The binder covers a patch on a DUF2845 domain-containing protein from Xanthomonadales. One side of the patch is a helix bearing both charged and nonpolar side chains, and the other is made up of a short loop and a segment near the C terminus. The binder is a nanobody (VHH) of 116 residues.

Target sequence: MIRILPILLLTSLAMTANAQDPAAADTFEREALKALKAAHAAKKSVVIHIGGQTVAGGIKAIGPDSIIISNREHATIIVRRERIDAIEAD

Starting design: QVQLVESGGGLVQPRGSLRLSCAASGFISDIYRMSWYRQAPGKEREMVSTIYLFPGSTNYSDSVKGRFTISRDNAKNTVYLHMNSLKPEDTAVYYCNARSLSGSPWGQGTQVTVSS

Folding the sequences together gives this model.
């Protein structure tokens, strides 16, 4: 569907049970990064879930493997992107 | 905006091993997934292995499970494909792909040939 030309076949093309569906597999990863980037640009706070804990604050930086968050209690909180379970963002 | 450069391909004997590298540069913080694909002559390009940067999990096609390992060196922004127990059927051009918020670039490919 996404890769319109040629519509009939190709794209997510191969719906094999063993081939990972790129769109479904990417949903968390793409939307999470998108939400972080949007919140950073808008200077809005997020809530990050990590192993049953939460960290809330403004995003100071988004790196290739970590993000830096700041809140009233801590000027610097470094979160590894690979450890994030969920993101609450507006 | 993300560039990918593969290396490490070559000619190898059956049951041999090879390590492919894919170095990423540019806006690498936009990347949320990196993958290896391969394409043999006359066949469609197929996924070989994927590493997610969010969360840090990995995935493999059935044809390579137990023989290939994908890993990432965060300090070098490089993804590796460790290929063991190579078979003639693994002969292909191997491509690195990144999924990023600004696009899904491909490398130019590196040839792997497993000779009999």
């Amino acid at each position: 569907m996404i890769r319109i030309l040629p519509i009939l076949l190709l794209t997510s093309l191969a719906m094999t049970a063993n081939a990972q569906d790129p769109a479904a597999a990417d949903t968390f990863e793409r939307e999470a990064l998108k939400a972080l980037k949007a919140a950073h640009a808008a200077k809005k706070s997020v809530v990050i879930h990590i192993g049953g804990q939460t960290v809330a604050g403004g995003i100071k930086a988004i790196g290739p493997d970590s993000i830096i968050i700041s809140n009233r209690e801590h000027a610097t909180i470094i979160v590894r992107r690979e450890r994030i379970d969920a993101i609450e963002a507006d | 905006q993300v560039q990918l450069v593969e290396s490490g391909g070559g000619l190898v004997q059956p049951r041999g091993s090879l390590r492919l590298s894919c170095a990423a540069s540019g806006f690498i913080s936009d990347i949320y997934r990196m993958s290896w694909y391969r394409q043999a002559p006359g066949k469609e390009r197929e996924m070989v292995s994927t590493i997610y940067l969010f969360p840090g999990s990995t995935n493999y096609s059935d044809s390579v499970k137990g023989r290939f390992t994908i890993s990432r060196d965060n300090a070098k922004n490089t993804v590796y494909l460790h290929m063991n127990s190579l078979k003639p059927e693994d002969t292909a051009v191997y491509y690195c792909n990144a999924r990023s918020l600004s696009g899904s670039p491909w490398g130019q490919g590196t040839q792997v040939t497993v000779s009999s």

All structures and outcomes here are computed predictions, with no binding measured. Residues are numbered sequentially along each chain, not by an antibody scheme, and belong to the binder unless marked as the target's. Each trial modifies the template, meaning the best design so far.

## Trial 1: positions 29 and 52

With S to A at position 29 and Y to H at position 52, predicted affinity improves. In CDR1, A29 lacks the hydroxyl that bonds to target K37 but keeps a backbone hydrogen bond to target R81. In CDR2, H52 trades packing against target A25 for a hydrogen bond to target E29, which also gains a salt bridge from the binder's R33. Neither substitution can be credited alone, and both enter the template.

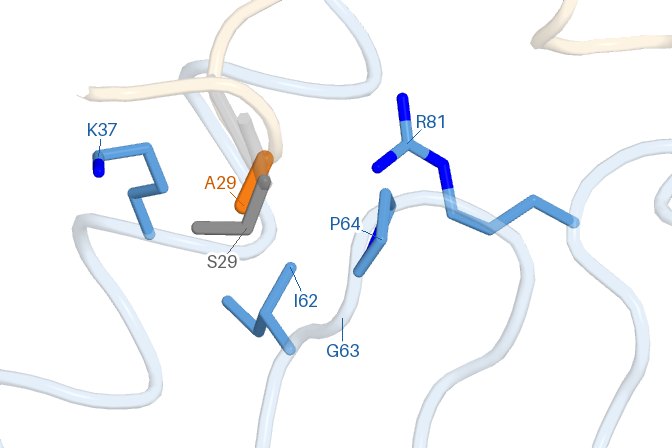
S to A at position 29, with the old side chain gray, the new one orange, and target residues including K37, G63 and R81 blue. Throughout, dashed lines are the polar contacts of just the one model drawn; only those that persist from model to model count as bonds in the text.

## Trial 2: position 32

Compared with the template, the binder carrying Y to N at position 32 shows a large loss of predicted affinity. Y32 in CDR1 lies against target E29, R30 and L33, whereas the variant cannot be placed with confidence. Asparagine is probably too small and polar to cover this stretch of helix.

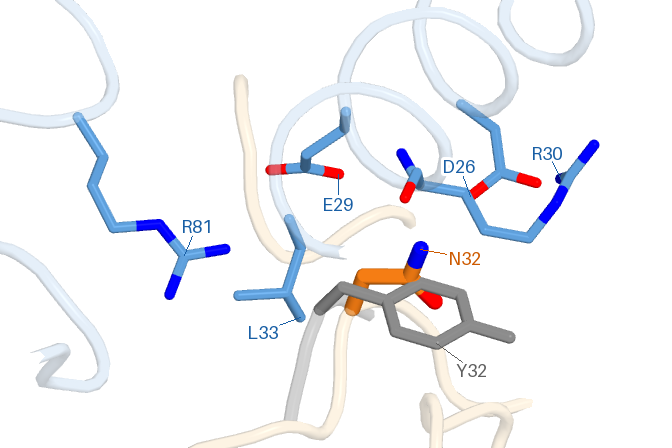
Y to N at position 32, beside target E29, R30 and L33.

## Trial 3: position 54

The prediction for F to Y at position 54 is a large drop in affinity. F54 in CDR2 sits among target A32, L33, L36, R81, I84 and I87, and no reliable complex emerges with tyrosine. The added hydroxyl is plausibly costly to bury in this mostly nonpolar pocket.

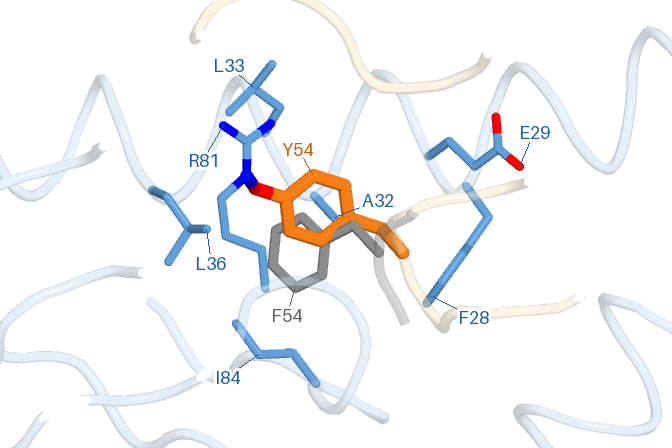
F to Y at position 54, among target A32, L33, L36 and I84.

## Trial 4: position 55

The variant with P to K at position 55 is predicted to be affinity-enhancing. Like proline, this CDR2 lysine rests on target F28, but it adds a salt bridge to target D85, a hydrogen bond to the backbone of target I84, and another from its own backbone to target E29. Lysine offers a charged tip and a backbone NH, both absent from proline, which may explain the gain. K55 is carried forward.

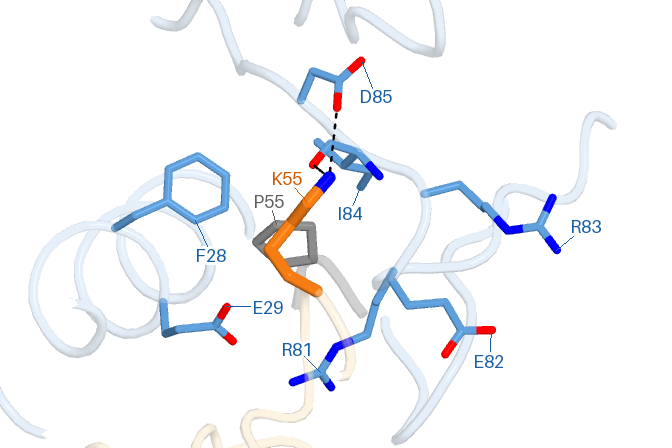
P to K at position 55, with target F28, E29, I84 and D85.

## Trial 5: position 32

Carrying Y to W at position 32, the binder is predicted to interact much more weakly than the template. W32 keeps the packing against target D26, E29 and R30 and adds a hydrogen bond to target D26. However, H52 loses its bond to the backbone of target P22, and L53 its backbone bond to target E29. The larger ring may unsettle CDR2 in this template, which keeps Y32.

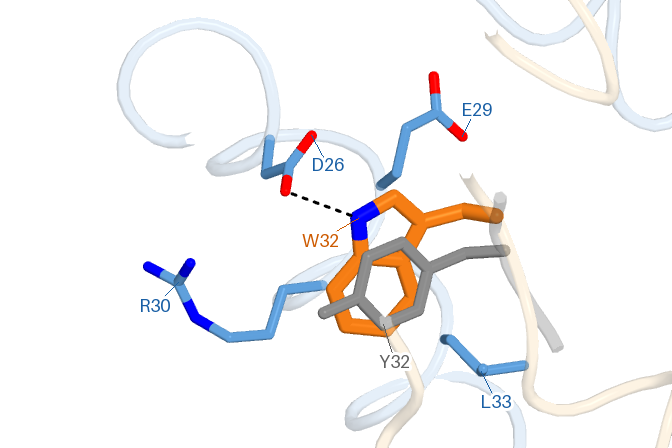
Y to W at position 32, against target D26, E29 and R30.

## Trial 6: positions 29 and 32

With A to F at position 29 and Y to A at position 32, predicted affinity is severely compromised. In the template, A29 touches target G63 and Y32 covers the target helix, but the variant has no dependable placement. Crowding at the first site or lost packing at the second could be responsible.

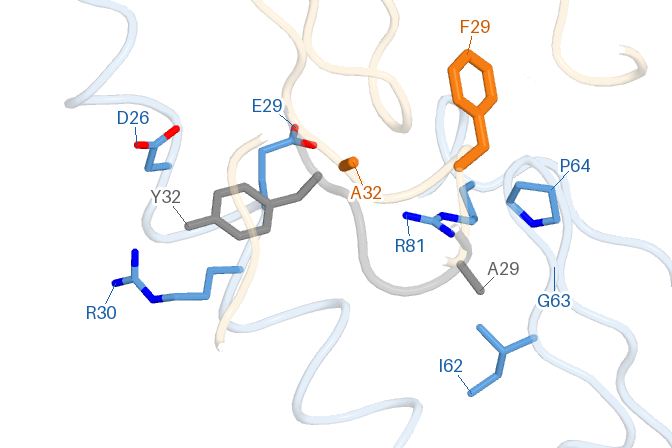
A to F at position 29 and Y to A at position 32, laid onto the template's pose near target E29, R30, G63 and R81.

## Trial 7: position 52

Relative to the template, H to Y at position 52 brings a gain in predicted affinity. The restored tyrosine packs against target A25 and E29, giving up histidine's hydrogen bonds to target P22 and D26. The backbones of L53 and F54 gain bonds to target R81, although K55 loses its salt bridge. A better seating of CDR2 may outweigh these losses, and Y52 joins the template.

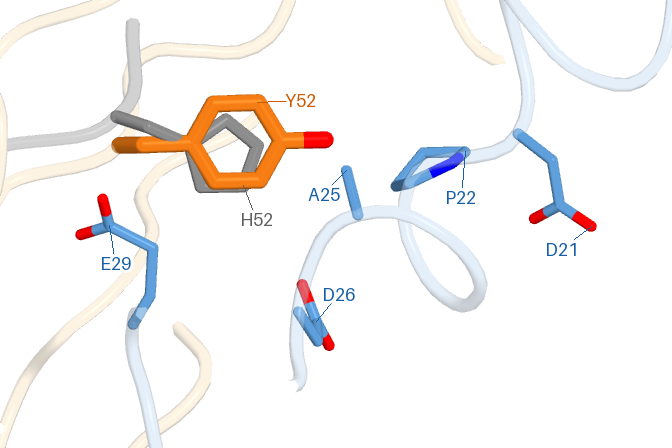
H to Y at position 52, near target P22, A25, D26 and E29.

## Trial 8: position 55

For K to L at position 55, the expectation is a large loss of affinity. Leucine still meets target F28 but cannot reproduce lysine's hydrogen bonds to the backbone of target E82 and I84. The binder shifts, and L53 and F54 lose their bonds to target R81. Nonpolar contact alone seems insufficient here.

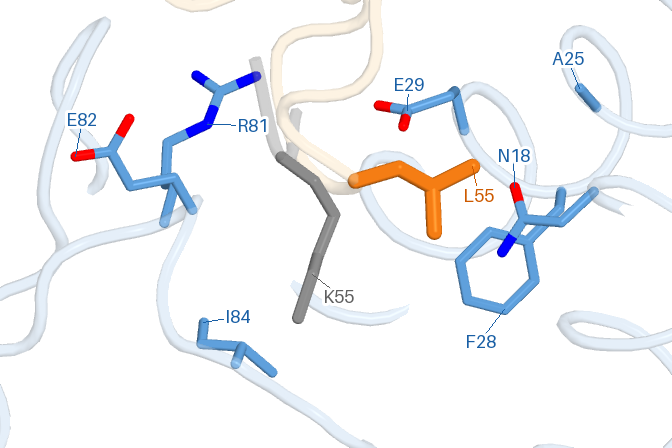
K to L at position 55, with target F28, E82 and I84.

## Trial 9: position 55

The variant with K to Y at position 55 is computed to be strongly affinity-lowering. Tyrosine lies against target E29 and keeps the backbone bond to it, but drops the contacts with target F28, E82 and I84. L53 and F54 again lose their bonds to target R81, suggesting that lysine helps hold the loop in place.

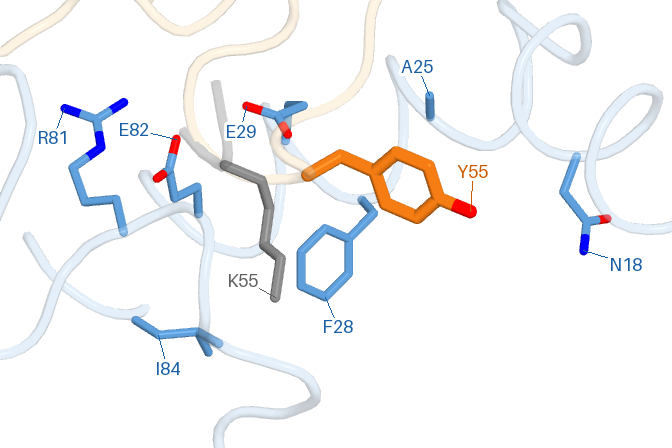
K to Y at position 55, with target F28, E29, E82 and I84.

## Trial 10: positions 28 and 32

Carrying I to T at position 28 and Y to W at position 32, the binder forms a stronger predicted interaction than the template. Neither residue at CDR1 position 28 makes lasting contact, and W32 covers the same target D26, E29 and R30 as tyrosine. Y52 gains a hydrogen bond to target D26. The contrast with trial 5 could reflect T28, the presence of Y52 in place of histidine, or both. Both substitutions are kept.

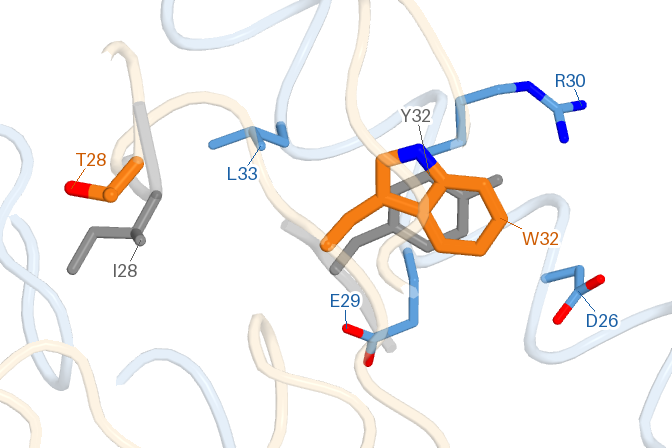
I to T at position 28 and Y to W at position 32, with target D26, E29 and R30.

## Trial 11: positions 52 and 55

With Y to V at position 52 and K to H at position 55, predicted affinity falls sharply. No trustworthy arrangement of the complex is found. Valine probably cannot span target A25, D26 and E29 as tyrosine does, and histidine may not reach the backbone of target I84, but the two effects cannot be separated.

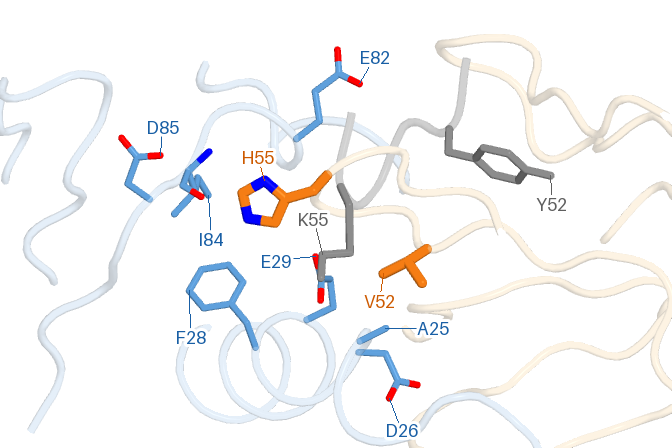
Y to V at position 52 and K to H at position 55, with target A25, D26, F28 and I84.

## Trial 12: position 53

Compared with the template, the binder carrying L to M at position 53 shows essentially no change in predicted affinity. This CDR2 residue keeps its backbone hydrogen bond to target R81 and adds one to target E29. Contact through the main chain may explain why a similar side chain is tolerated. The template retains L53.

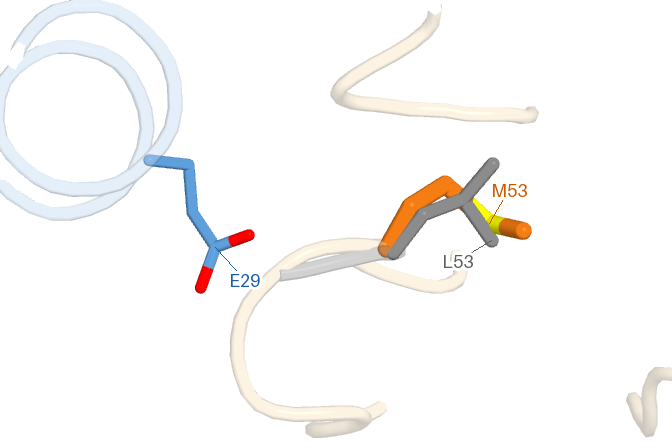
L to M at position 53, near target E29.

## Trial 13: position 53

The prediction for L to N at position 53 is a loss of affinity. N53 only grazes target E29, P64 and R81, and neither it nor F54 retains a backbone bond to target R81. A nonpolar side chain such as leucine or methionine may support the loop shape that these bonds require.

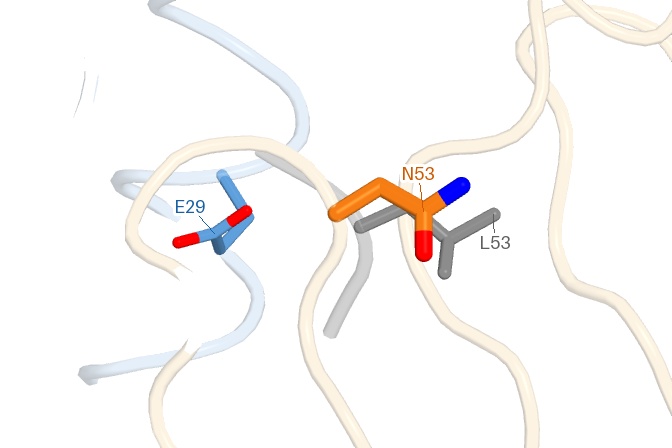
L to N at position 53, near target E29.

## Trial 14: position 55

The variant with K to P at position 55 is predicted to be strongly affinity-lowering. Proline cannot donate the hydrogen bonds that K55 makes to target E29 and I84, and the binder's placement becomes uncertain. The direction agrees with trial 4, although the contacts do not explain why earlier designs accommodate proline.

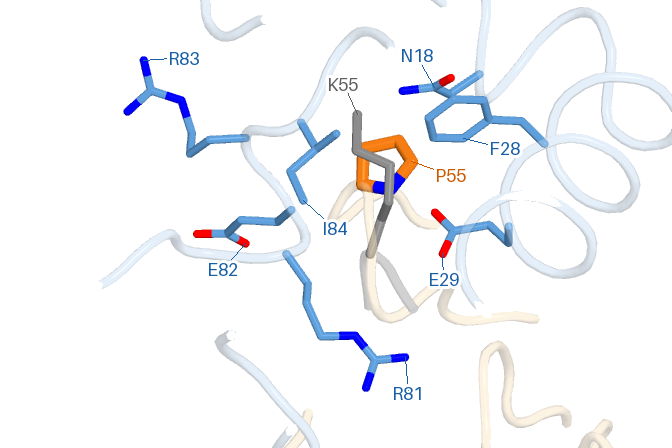
K to P at position 55, with target F28, E29, E82 and I84.

## Trial 15: positions 32 and 55

Carrying W to Y at position 32 and K to R at position 55, the binder forms a far weaker modelled interaction. Target D26 loses both the packing from position 32 and the hydrogen bond from Y52. R55 forms a salt bridge with target E29 but lacks the bond to the backbone of target I84. Positive charge alone may not replace lysine, though either substitution could cause the loss.

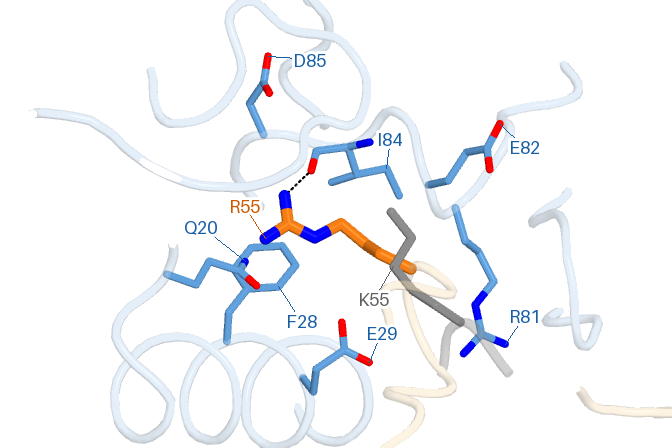
K to R at position 55, with target F28, E29, E82 and I84.

## Trial 16: positions 33 and 54

With R to E at position 33 and F to M at position 54, computed affinity is heavily compromised. In CDR1, the salt bridge to target D26 gives way to two negative charges close together. M54 fills less of the pocket, losing target L33, L36 and I84. Repulsion and poorer packing may both contribute.

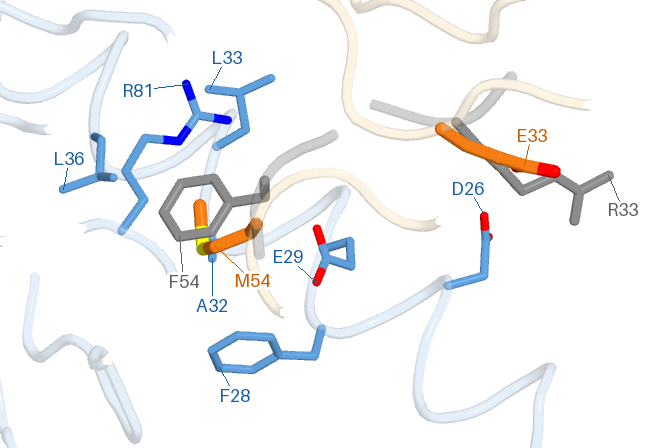
R to E at position 33 and F to M at position 54, with target D26, L33, L36 and R81.

## Trial 17: positions 31 and 54

Against the template, I to L at position 31 with F to Y at position 54 shows a large loss of predicted affinity. Either residue at CDR1 position 31 merely brushes target L33. Y54 lacks phenylalanine's contacts with target F28, A32, L36 and I84, and framework N74 lets go of target P64 and D65. Given trial 3, tyrosine is the likelier cause.

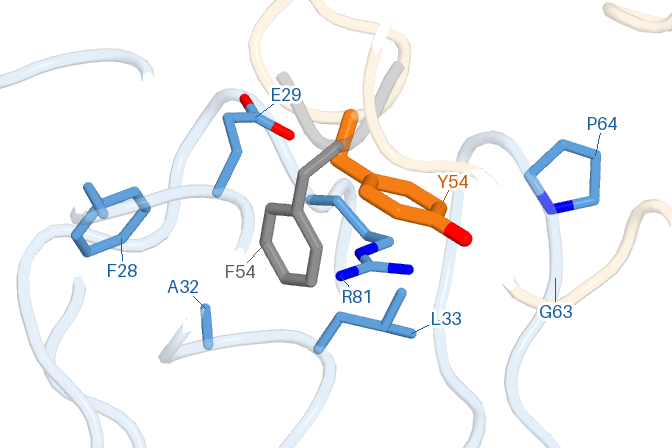
F to Y at position 54, with target F28, E29, L33 and R81.

## Trial 18: positions 31 and 101

For I to S at position 31 and L to I at position 101, a large drop in affinity is expected. Position 31 stays marginal, and I101 in CDR3 meets the same target L33, K34 and K37 as leucine. At target D26, W32 swaps packing for a hydrogen bond, while Y52 loses its own bond. These modest changes do not readily explain so large an effect.

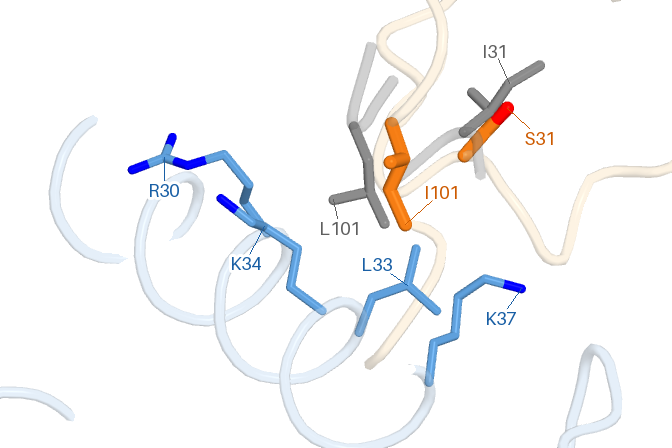
I to S at position 31 and L to I at position 101, with target L33, K34 and K37.

## Trial 19: positions 52 and 57

The variant with Y to F at position 52 and S to R at position 57 is predicted to be affinity-preserving. F52 keeps the packing against target A25, D26 and E29 without the hydrogen bond, and CDR2 position 57 makes no persistent contact either way. The ring therefore seems to matter more than its hydroxyl, unless R57 compensates. The template is unchanged.

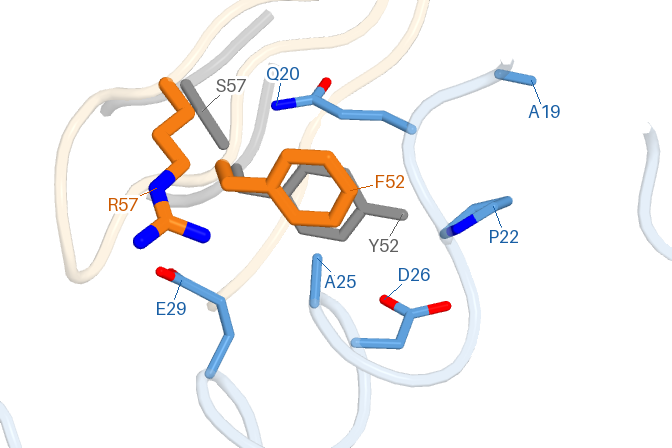
Y to F at position 52 and S to R at position 57, with target P22, A25, D26 and E29.

## The final design and what the target favors

The best design is the template from trial 10, which has a confidently modelled interface and is predicted to bind far better than the start. It carries I to T at position 28, S to A at position 29, Y to W at position 32 and P to K at position 55.

Final design: QVQLVESGGGLVQPRGSLRLSCAASGFTADIWRMSWYRQAPGKEREMVSTIYLFKGSTNYSDSVKGRFTISRDNAKNTVYLHMNSLKPEDTAVYYCNARSLSGSPWGQGTQVTVSS

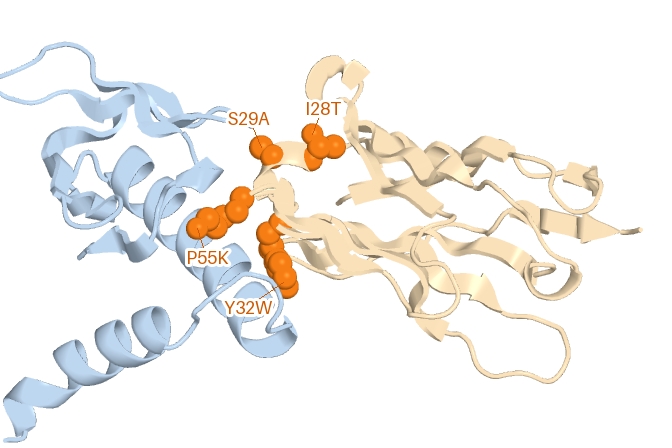
The whole final complex, with the target pale blue, the binder pale orange, and side chains that differ from the start as orange spheres.

The predictions favor an interface centered on CDR2. They prefer phenylalanine at position 54, in the pocket lined by target F28, A32, L33, L36 and I84, and lysine at position 55, reaching the backbone of target I84. Position 52 suits tyrosine or phenylalanine against the target helix, and position 53 suits leucine or methionine.

In CDR1, they favor a large aromatic residue at position 32, with tryptophan succeeding only alongside T28 and Y52. The binder's D30 and R33 complement target K37 and D26, respectively. L101 covers target L33, K34 and K37, and framework R72 and N74 engage target D65, although none of these five binder residues is tested alone.

The predictions disfavor a hydroxyl on the ring at position 54, replacement of K55, a small residue at position 32 and asparagine at position 53. Paired substitutions also caution against a negative charge facing target D26, and against assuming that a similar side chain or an added hydrogen bond is harmless.